Biochemist: The target is an ASCH domain-containing protein from Rhodococcus, and the binder is a nanobody, numbered here sequentially along its chain.
Target sequence: MIIEVTEKIVRVRESDDLKRLHAEFSAVPPSAVAANVLVTSGLASAVEGDHILVSASALRELAGQSATTQDWSDSYQKMIDYAAGKGWYNPAADTIRVHIEVATTHHSE
Starting nanobody sequence: EVQLVESGGGLVQAGGSLRLSCVASGIFIENRLLAWYRQPPGNERDWVATIMRLIISEADSVKGRFTVSRDNAKNTLYLQMNSLEPEDTATYYCWDRKTKIWGQGTLVTVSS

A model of the two together, with the target as the first chain:
Amino acid sequence: MIIEVTEKIVRVRESDDLKRLHAEFSAVPPSAVAANVLVTSGLASAVEGDHILVSASALRELAGQSATTQDWSDSYQKMIDYAAGKGWYNPAADTIRVHIEVATTHHSE
Amino acid sequence: EVQLVESGGGLVQAGGSLRLSCVASGIFIENRLLAWYRQPPGNERDWVATIMRLIISEADSVKGRFTVSRDNAKNTLYLQMNSLEPEDTATYYCWDRKTKIWGQGTLVTVSS
């Protein structure tokens, strides 16, 4: 699953791939405008260095719209449990620490 | 009463473009989770795209070709469809998650 953040919108891609979760920005560190778009969207509470703090409930609600079976919901919970085992899930805040990567350029024909 | 009314469907050649509209009444769309679905002839409804505030998500089959947007002043959801393929032939529906109400649909036919 990929959280793509631009200076205008947040796009969630590959919502069926629950074995990966990262964020993509056009640059690292993110611009102040892109960080504000992400926080204003309600999908994440903060941008912190090389990661973002994603709301687990907001991401489940949004990404779950593509799901056709209960298997997606169970697989999503397994992803949260994996993050908890790694110390990336904060149960008090219901947040997942998600790594930031630079988005691929569009010249790759 | 909540209503969703789709329009903008029609017959188009492969490679062509259409813009679908979904006009909402009885609700304000600004902070709602709204989606586009499509039902190909003789098949089930498939998810196409979702919008909520500044967040969008799109099915892999339409990535880079379809763009979902809204105009809050017109209370209207849009689906811009580019590079249309015969496989995109379907009745397109808008859907409101909160009320679970569907529009009546608009037919899109893509000829080869």
The structures are computed, and so is every effect on binding, judged from how a structure prediction model rates the interface; nothing here is measured.

Biochemist: The first variant is I55K. In the starting nanobody, Ile55 sits in CDR2 and packs on the target's Ser41, Leu43 and Leu62. Is this swap harmful or helpful to the complex with the target?

Structural biologist: Harmful, by a large predicted margin, so the starting design remains the incumbent. The model gives no trustworthy placement for the variant, so Lys55 has no contacts to read. A likely reason is that a charged side chain is a poor replacement for a greasy one beside two target leucines.

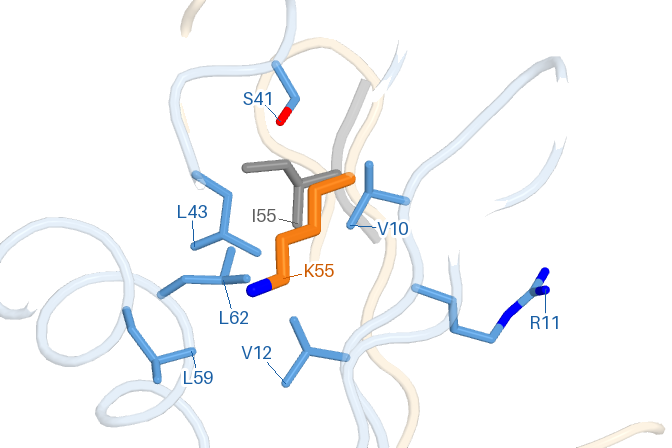
Close-up of I55K laid onto the earlier design's pose, with the old side chain in gray, the new one in orange and target residues including Ser41, Leu43 and Leu62 in blue. The close-ups each come from a single predicted structure, whose polar contacts are dashed; the discussion ignores those that don't recur across predictions.

Biochemist: Next is I56V/S57N, also in CDR2. The nanobody's Ile56 packs on the target's Ile9 and Arg11 and pairs backbone to backbone with Val10 and Val12. Its neighbor Ser57 uses its side chain to hydrogen-bond to the backbone of target Val12. Does the double swap hurt the binder's binding?

Structural biologist: Yes, the prediction is a plain loss, and the incumbent stays. The modelled complex is too uncertain to show what Val56 or Asn57 would touch. With two changes made together, the loss can't be assigned to either one.

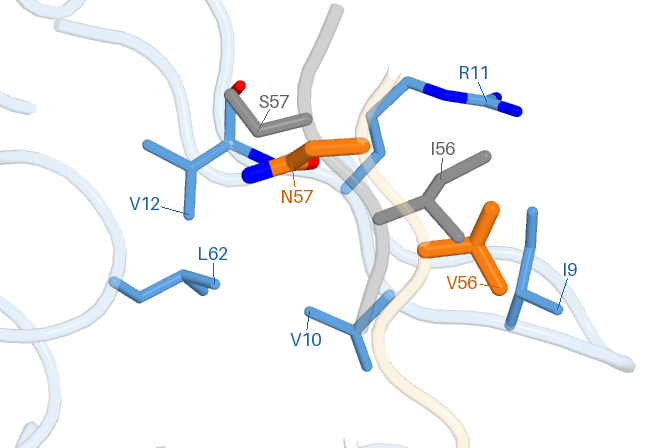
Close-up of I56V/S57N, with the target's Ile9, Val10, Arg11, Val12 and Leu62 drawn.

Biochemist: R97I moves to CDR3. The nanobody's Arg97 packs on the target's Glu61, on a helix, and forms a salt bridge with it. Does the R97I variant retain less affinity for the target than the incumbent?

Structural biologist: Yes, far less, according to the model, and the incumbent is unchanged. No reliable pose comes out for Ile97. The swap removes the positive charge facing Glu61, which probably explains much of the loss.

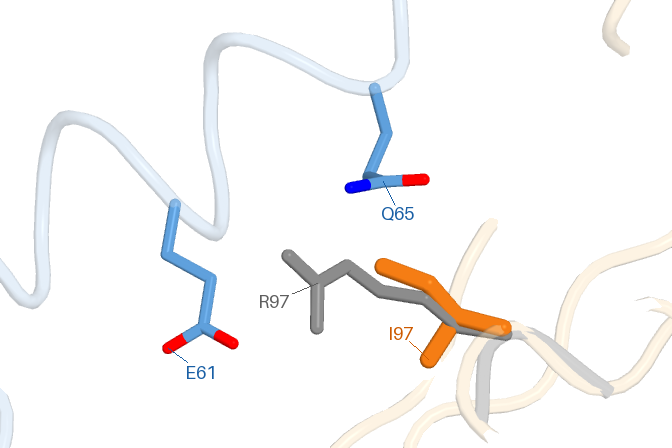
Close-up of R97I laid onto the earlier design's pose, with the target's Glu61 and Gln65 drawn.

Biochemist: I56Y returns to CDR2, this time as a single swap. Ile56 still packs on the target's Ile9 and Arg11 and pairs with the Val10 and Val12 backbone. Is I56Y harmful or helpful?

Structural biologist: Harmful, with a large predicted drop, so it isn't carried forward. The model can't place the variant with confidence. Tyrosine is much bulkier than isoleucine, and that size may not suit this stretch of the target's strand.

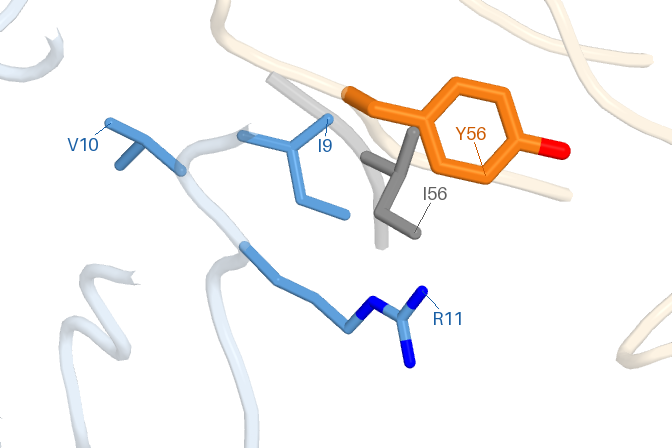
Close-up of I56Y, with the target's Ile9, Val10 and Arg11 drawn.

Biochemist: S57D changes the serine whose side chain hydrogen-bonds to the backbone of target Val12. Does it hurt the binder's binding?

Structural biologist: Yes, severely, in the model's estimate. The incumbent holds its place, and Asp57 has no dependable contacts to describe. Aspartate is only a little larger than serine, so the added negative charge is the likelier problem.

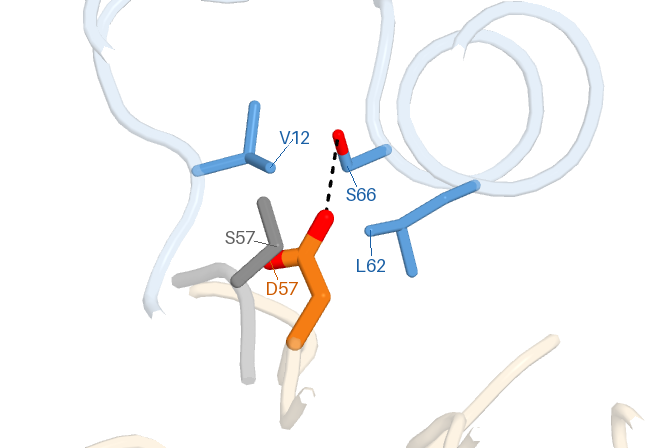
Close-up of S57D, with the target's Val12, Leu62 and Ser66 drawn.

Biochemist: R97K is a gentler change in CDR3. Arg97 packs on target Glu61 and forms a salt bridge with it, and lysine would keep the positive charge. Does this variant retain less affinity than the incumbent?

Structural biologist: No, it is predicted to hold more, a plain gain, and R97K becomes the incumbent. Lys97 still packs on Glu61, though the model no longer shows a salt bridge. The nanobody's Leu33, in CDR1, now packs on Glu61 as well. Keeping a positive charge near Glu61 fits the result, but these contacts don't show why lysine should beat arginine.

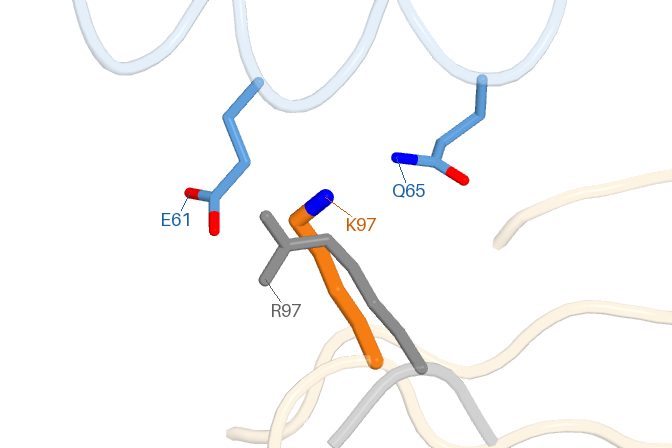
Close-up of R97K, with the target's Glu61 and Gln65 drawn.

Biochemist: On that new incumbent comes T50L. Thr50, at the CDR2 end nearer the framework, packs on the target's Gln65. Is the swap harmful or helpful?

Structural biologist: Harmful, and the predicted loss is large. R97K remains the incumbent. No firm pose emerges for Leu50. Leucine is bigger than threonine and lacks its hydroxyl, so it may be a worse neighbor for the polar Gln65.

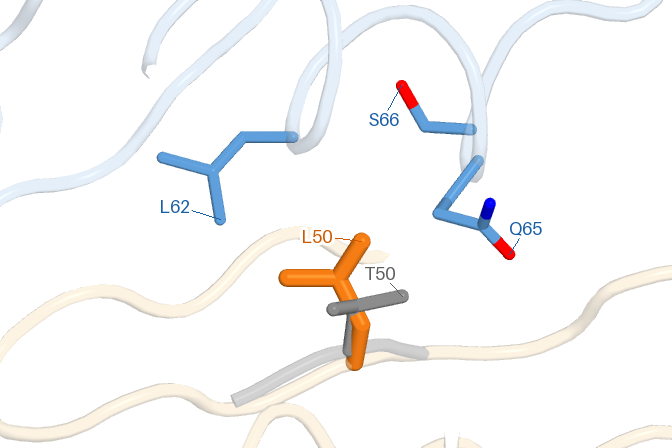
Close-up of T50L, with the target's Leu62, Gln65 and Ser66 drawn.

Biochemist: L33F/R53W pairs CDR1 with CDR2. The nanobody's Leu33 packs on target Glu61 and Gln65, while Arg53 hydrogen-bonds through its side chain to the backbone of target Thr40. Does the pair hurt binding?

Structural biologist: Yes, the model expects a large loss, and the incumbent stands. The new side chains can't be placed reliably. Tryptophan lacks arginine's charge and much of its hydrogen-bonding ability, but Phe33 arrived at the same time, so the blame can't be divided.

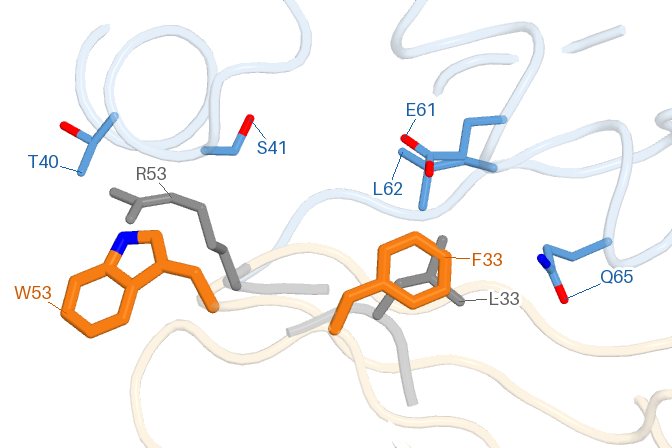
Close-up of L33F/R53W, with the target's Thr40, Ser41, Glu61, Leu62 and Gln65 drawn.

Biochemist: M52K/I56V is next, both in CDR2. Met52 packs on the target's Leu62. Ile56 has its familiar packing on Ile9 and Arg11 and its backbone pairing with Val10 and Val12. Does this variant retain less affinity than the incumbent?

Structural biologist: No, it is predicted to hold far more, and it becomes the incumbent. Lys52 forms a salt bridge with target Glu61, while Val56 keeps every contact Ile56 had. The new charge pairing is a plausible source of the gain, though the swaps weren't separated.

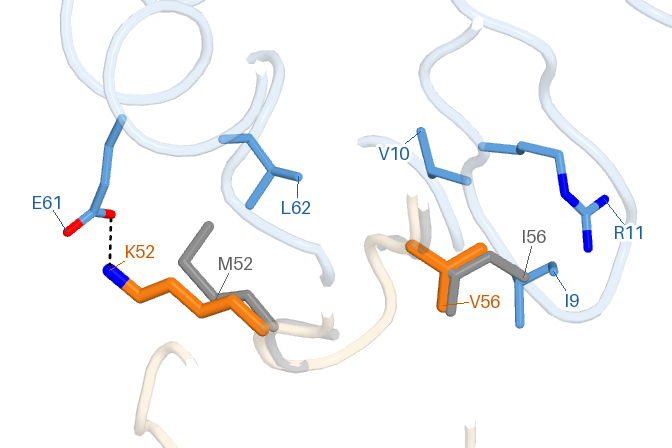
Close-up of M52K/I56V, with the target's Ile9, Val10, Arg11, Glu61 and Leu62 drawn.

Biochemist: S57Y now goes onto that design. Ser57 still hydrogen-bonds through its side chain to the backbone of target Val12. Is a tyrosine there harmful or helpful?

Structural biologist: Harmful, with a large predicted loss, so M52K/I56V stays in place as the incumbent. The model offers no confident view of Tyr57. The likely issue is bulk, since a large aromatic ring replaces a very small side chain.

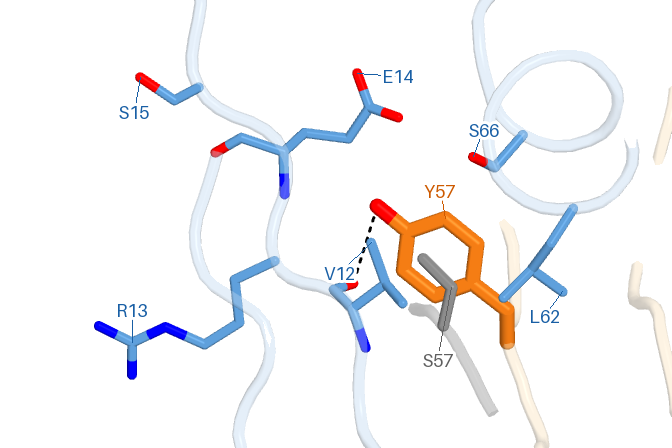
Close-up of S57Y, with the target's Val12, Arg13, Glu14, Ser15, Leu62 and Ser66 drawn.

Biochemist: F28T/R32N changes two CDR1 residues. Neither Phe28 nor Arg32 makes a steady contact with the target. Does the double swap hurt binding?

Structural biologist: No, it is predicted to help, a plain gain, and it becomes the incumbent. Thr28 and Asn32 don't touch the target steadily either. Elsewhere, the nanobody's Lys97 now forms a salt bridge with target Glu61. That may contribute, but the contacts don't show how the CDR1 swaps bring it about.

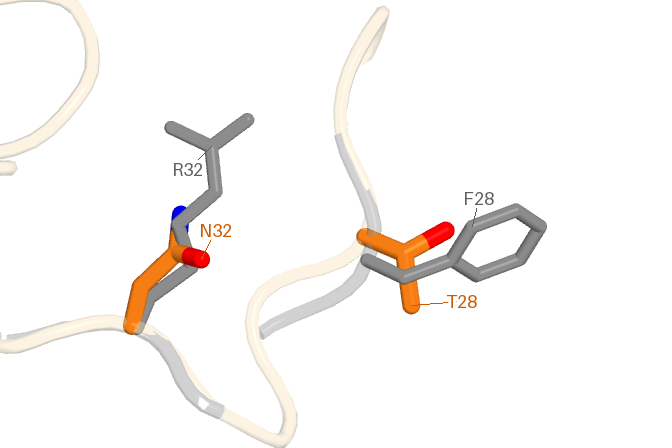
Close-up of F28T/R32N, with no target residue close enough to be drawn.

Biochemist: L33N/K52S alters two contact residues. Leu33 now packs on target Glu61, Leu62 and Gln65, and Lys52 forms its salt bridge with Glu61. Does this variant retain less affinity than the incumbent?

Structural biologist: Yes, far less by prediction, and the incumbent is kept. Asn33 and Ser52 both lack steady target contacts. The nanobody's Ile55 also loses its packing on Val10 and Leu43, while its Asp60 gains packing on Glu14 and a hydrogen bond to that residue's backbone. Losing a greasy contact and a charge pairing together probably costs more than Asp60 adds.

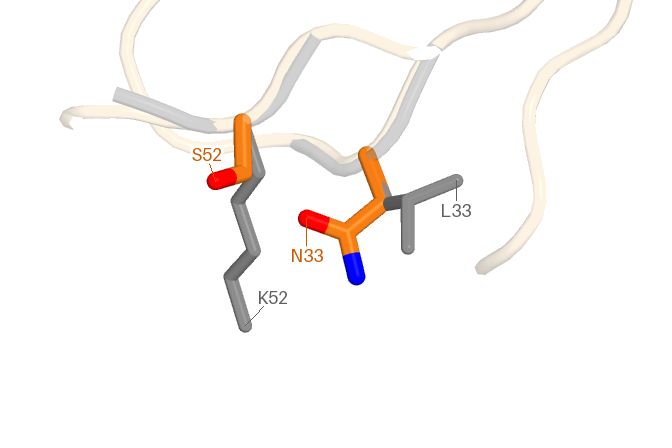
Close-up of L33N/K52S, with the old binder laid onto the new pose and no target residue close enough to be drawn.

Biochemist: K52Y/L54M stays within CDR2. Lys52 pairs with target Glu61. Leu54 packs on the target's Val37, Thr40 and Ser41, and its backbone hydrogen-bonds to that of Val10. Is the combination harmful or helpful?

Structural biologist: Harmful, by a wide predicted margin; the incumbent survives. Met54 reproduces all of Leu54's contacts, but Tyr52 has only a marginal touch on Leu62. Leu33 also stops packing on Glu61. The lost salt bridge is the clearest candidate, although the two swaps weren't tested apart.

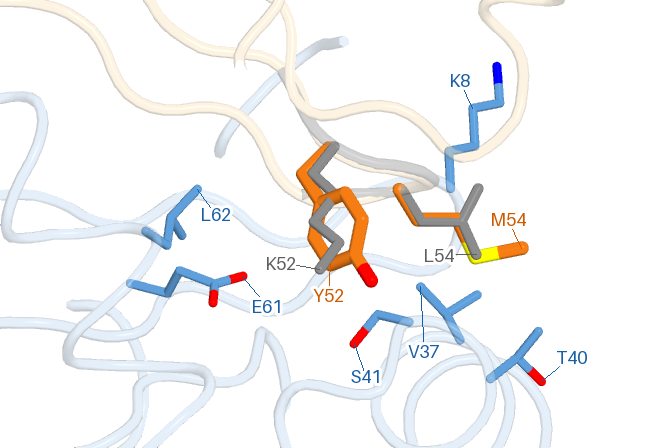
Close-up of K52Y/L54M, with the target's Lys8, Val37, Thr40, Ser41, Glu61 and Leu62 drawn.

Biochemist: E30K/K100D reverses a charge in CDR1 and another in CDR3. Neither Glu30 nor Lys100 has a steady target contact. Does the variant hurt binding?

Structural biologist: No, binding is predicted to be essentially unchanged, and the incumbent isn't replaced. Lys30 and Asp100 also stay clear of steady contact, which fits a neutral result.

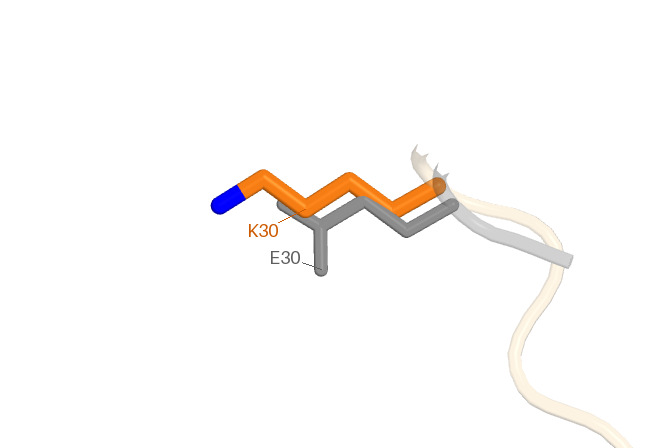
Close-up of E30K, with no target residue close enough to be drawn.

Biochemist: L33F/K52R makes two fairly conservative swaps. Leu33 packs on target Glu61, Leu62 and Gln65, and Lys52 has its salt bridge with Glu61. Does this variant retain less affinity than the incumbent?

Structural biologist: Yes, much less, the model predicts, so neither swap is carried forward. Yet Phe33 packs on the same three residues, and Arg52 keeps the salt bridge. The listed contacts simply don't explain the loss.

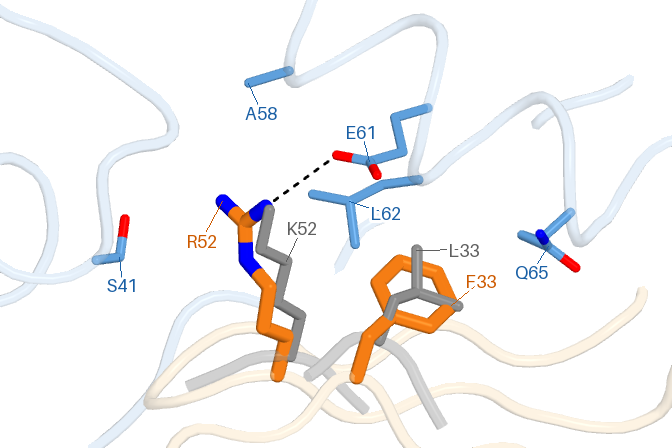
Close-up of L33F/K52R, with the target's Ser41, Ala58, Glu61, Leu62 and Gln65 drawn.

Biochemist: L54F is a single swap. Leu54 packs on the target's Val37, Thr40 and Ser41 and makes a backbone-to-backbone hydrogen bond with Val10. Is phenylalanine harmful or helpful here?

Structural biologist: Harmful, a plain predicted loss, and the incumbent remains. Phe54 keeps the backbone bond and the packing on Thr40 and Ser41, but loses Val37. The larger, flat ring probably fits this patch less well than leucine.

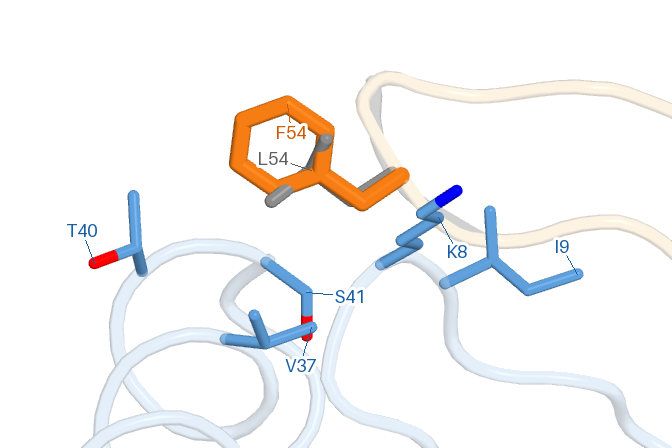
Close-up of L54F, with the target's Lys8, Ile9, Val37, Thr40 and Ser41 drawn.

Biochemist: S57Y comes up again, now on the incumbent carrying F28T/R32N. Ser57 packs on target Val12 as well as hydrogen-bonding to its backbone. Does tyrosine hurt binding in this setting?

Structural biologist: Yes, the model still predicts a plain loss, and serine stays. This time the pose is readable. Tyr57 packs on the target's Val12, Leu62 and Ala63 and hydrogen-bonds to Glu14, while the nanobody's Trp95 gains packing on Gln65. Against that, the bond to the Val12 backbone is gone, Leu33 loses Leu62 and Ile55 loses Val10. The bulky ring seems to gain contacts at its neighbors' expense.

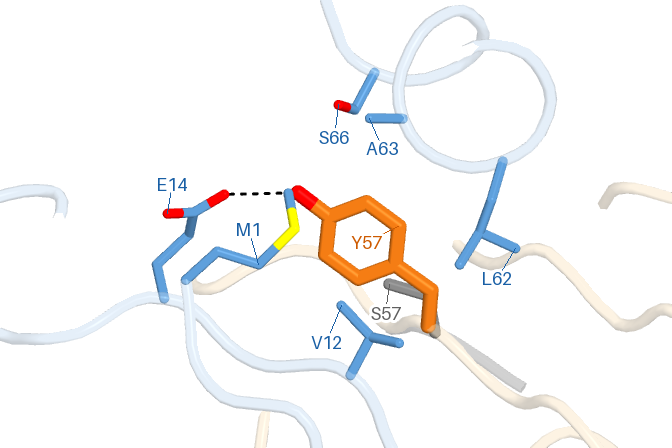
Close-up of S57Y in the later design, with the target's Met1, Val12, Glu14, Leu62, Ala63 and Ser66 drawn.

Biochemist: V56N alters the valine brought in earlier. Val56 packs on target Arg11 and pairs through its backbone with Val10 and Val12. Does the variant retain less affinity than the incumbent?

Structural biologist: Yes, far less by prediction, and Val56 is retained. The model can't settle on a pose for Asn56. Asparagine is close to valine in size, so its polarity is the likelier fault.

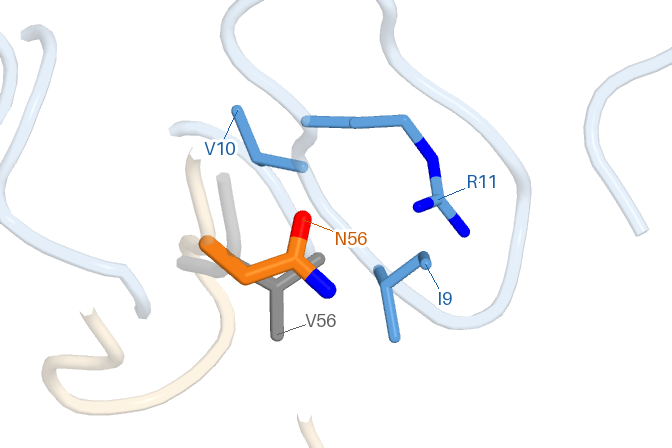
Close-up of V56N, with the target's Ile9, Val10 and Arg11 drawn.

Biochemist: The last variant is S57T. Ser57 hydrogen-bonds through its side chain to the backbone of target Val12 and packs on that residue. Is threonine harmful or helpful?

Structural biologist: Harmful, a plain predicted loss, so the incumbent is unchanged. Thr57 still packs on Val12 but drops the hydrogen bond, even though it has a hydroxyl too. Leu33 also loses Leu62, and the nanobody's Lys63 no longer sits near the like-charged Arg13. The extra methyl group may be enough to disturb this spot.

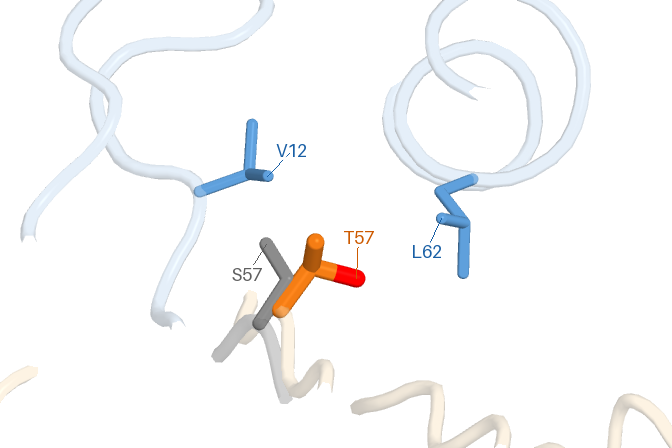
Close-up of S57T, with the target's Val12 and Leu62 drawn.

Biochemist: Which design finishes as the overall best?

Structural biologist: The one combining R97K, M52K/I56V and F28T/R32N, predicted to bind far better than the starting nanobody.
Final nanobody sequence: EVQLVESGGGLVQAGGSLRLSCVASGITIENNLLAWYRQPPGNERDWVATIKRLIVSEADSVKGRFTVSRDNAKNTLYLQMNSLEPEDTATYYCWDKKTKIWGQGTLVTVSS

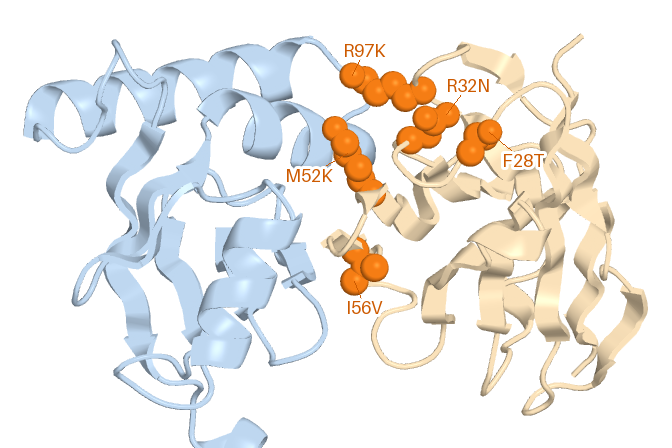
The whole final complex, with the target in pale blue, the binder in pale orange and the side chains that differ from the start as orange spheres.

Biochemist: What does this target want from a binder?

Structural biologist: The predictions favor positive charge facing the target's Glu61. Lysine at binder position 97 does better than arginine, and isoleucine there fails. Lysine at 52 also pairs with Glu61, and both variants that remove that charge lose heavily, though each carries a second swap. Arginine at 52 remains unresolved, because it was only tried alongside L33F.

Biochemist: And the rest of CDR2?

Structural biologist: It runs along the target's strand from Val10 to Val12, and side-chain size and polarity both matter. Position 55 favors a greasy residue near Leu43 and Leu62, not lysine. Position 56 accepts valine in the best design, while tyrosine and asparagine do badly. Position 57 favors serine: aspartate, threonine and tyrosine all lose, and asparagine was tried only in a losing pair. Leucine suits 54 better than phenylalanine, and threonine suits 50 better than leucine.

Biochemist: What about CDR1?

Structural biologist: Leu33 is worth keeping, since every variant that changes it is predicted to lose, though always with a partner swap. Positions 28, 30 and 32 lie away from steady target contact, so they look freer to change. The F28T/R32N gain shows that such changes can still matter, even when the contacts don't fully say why.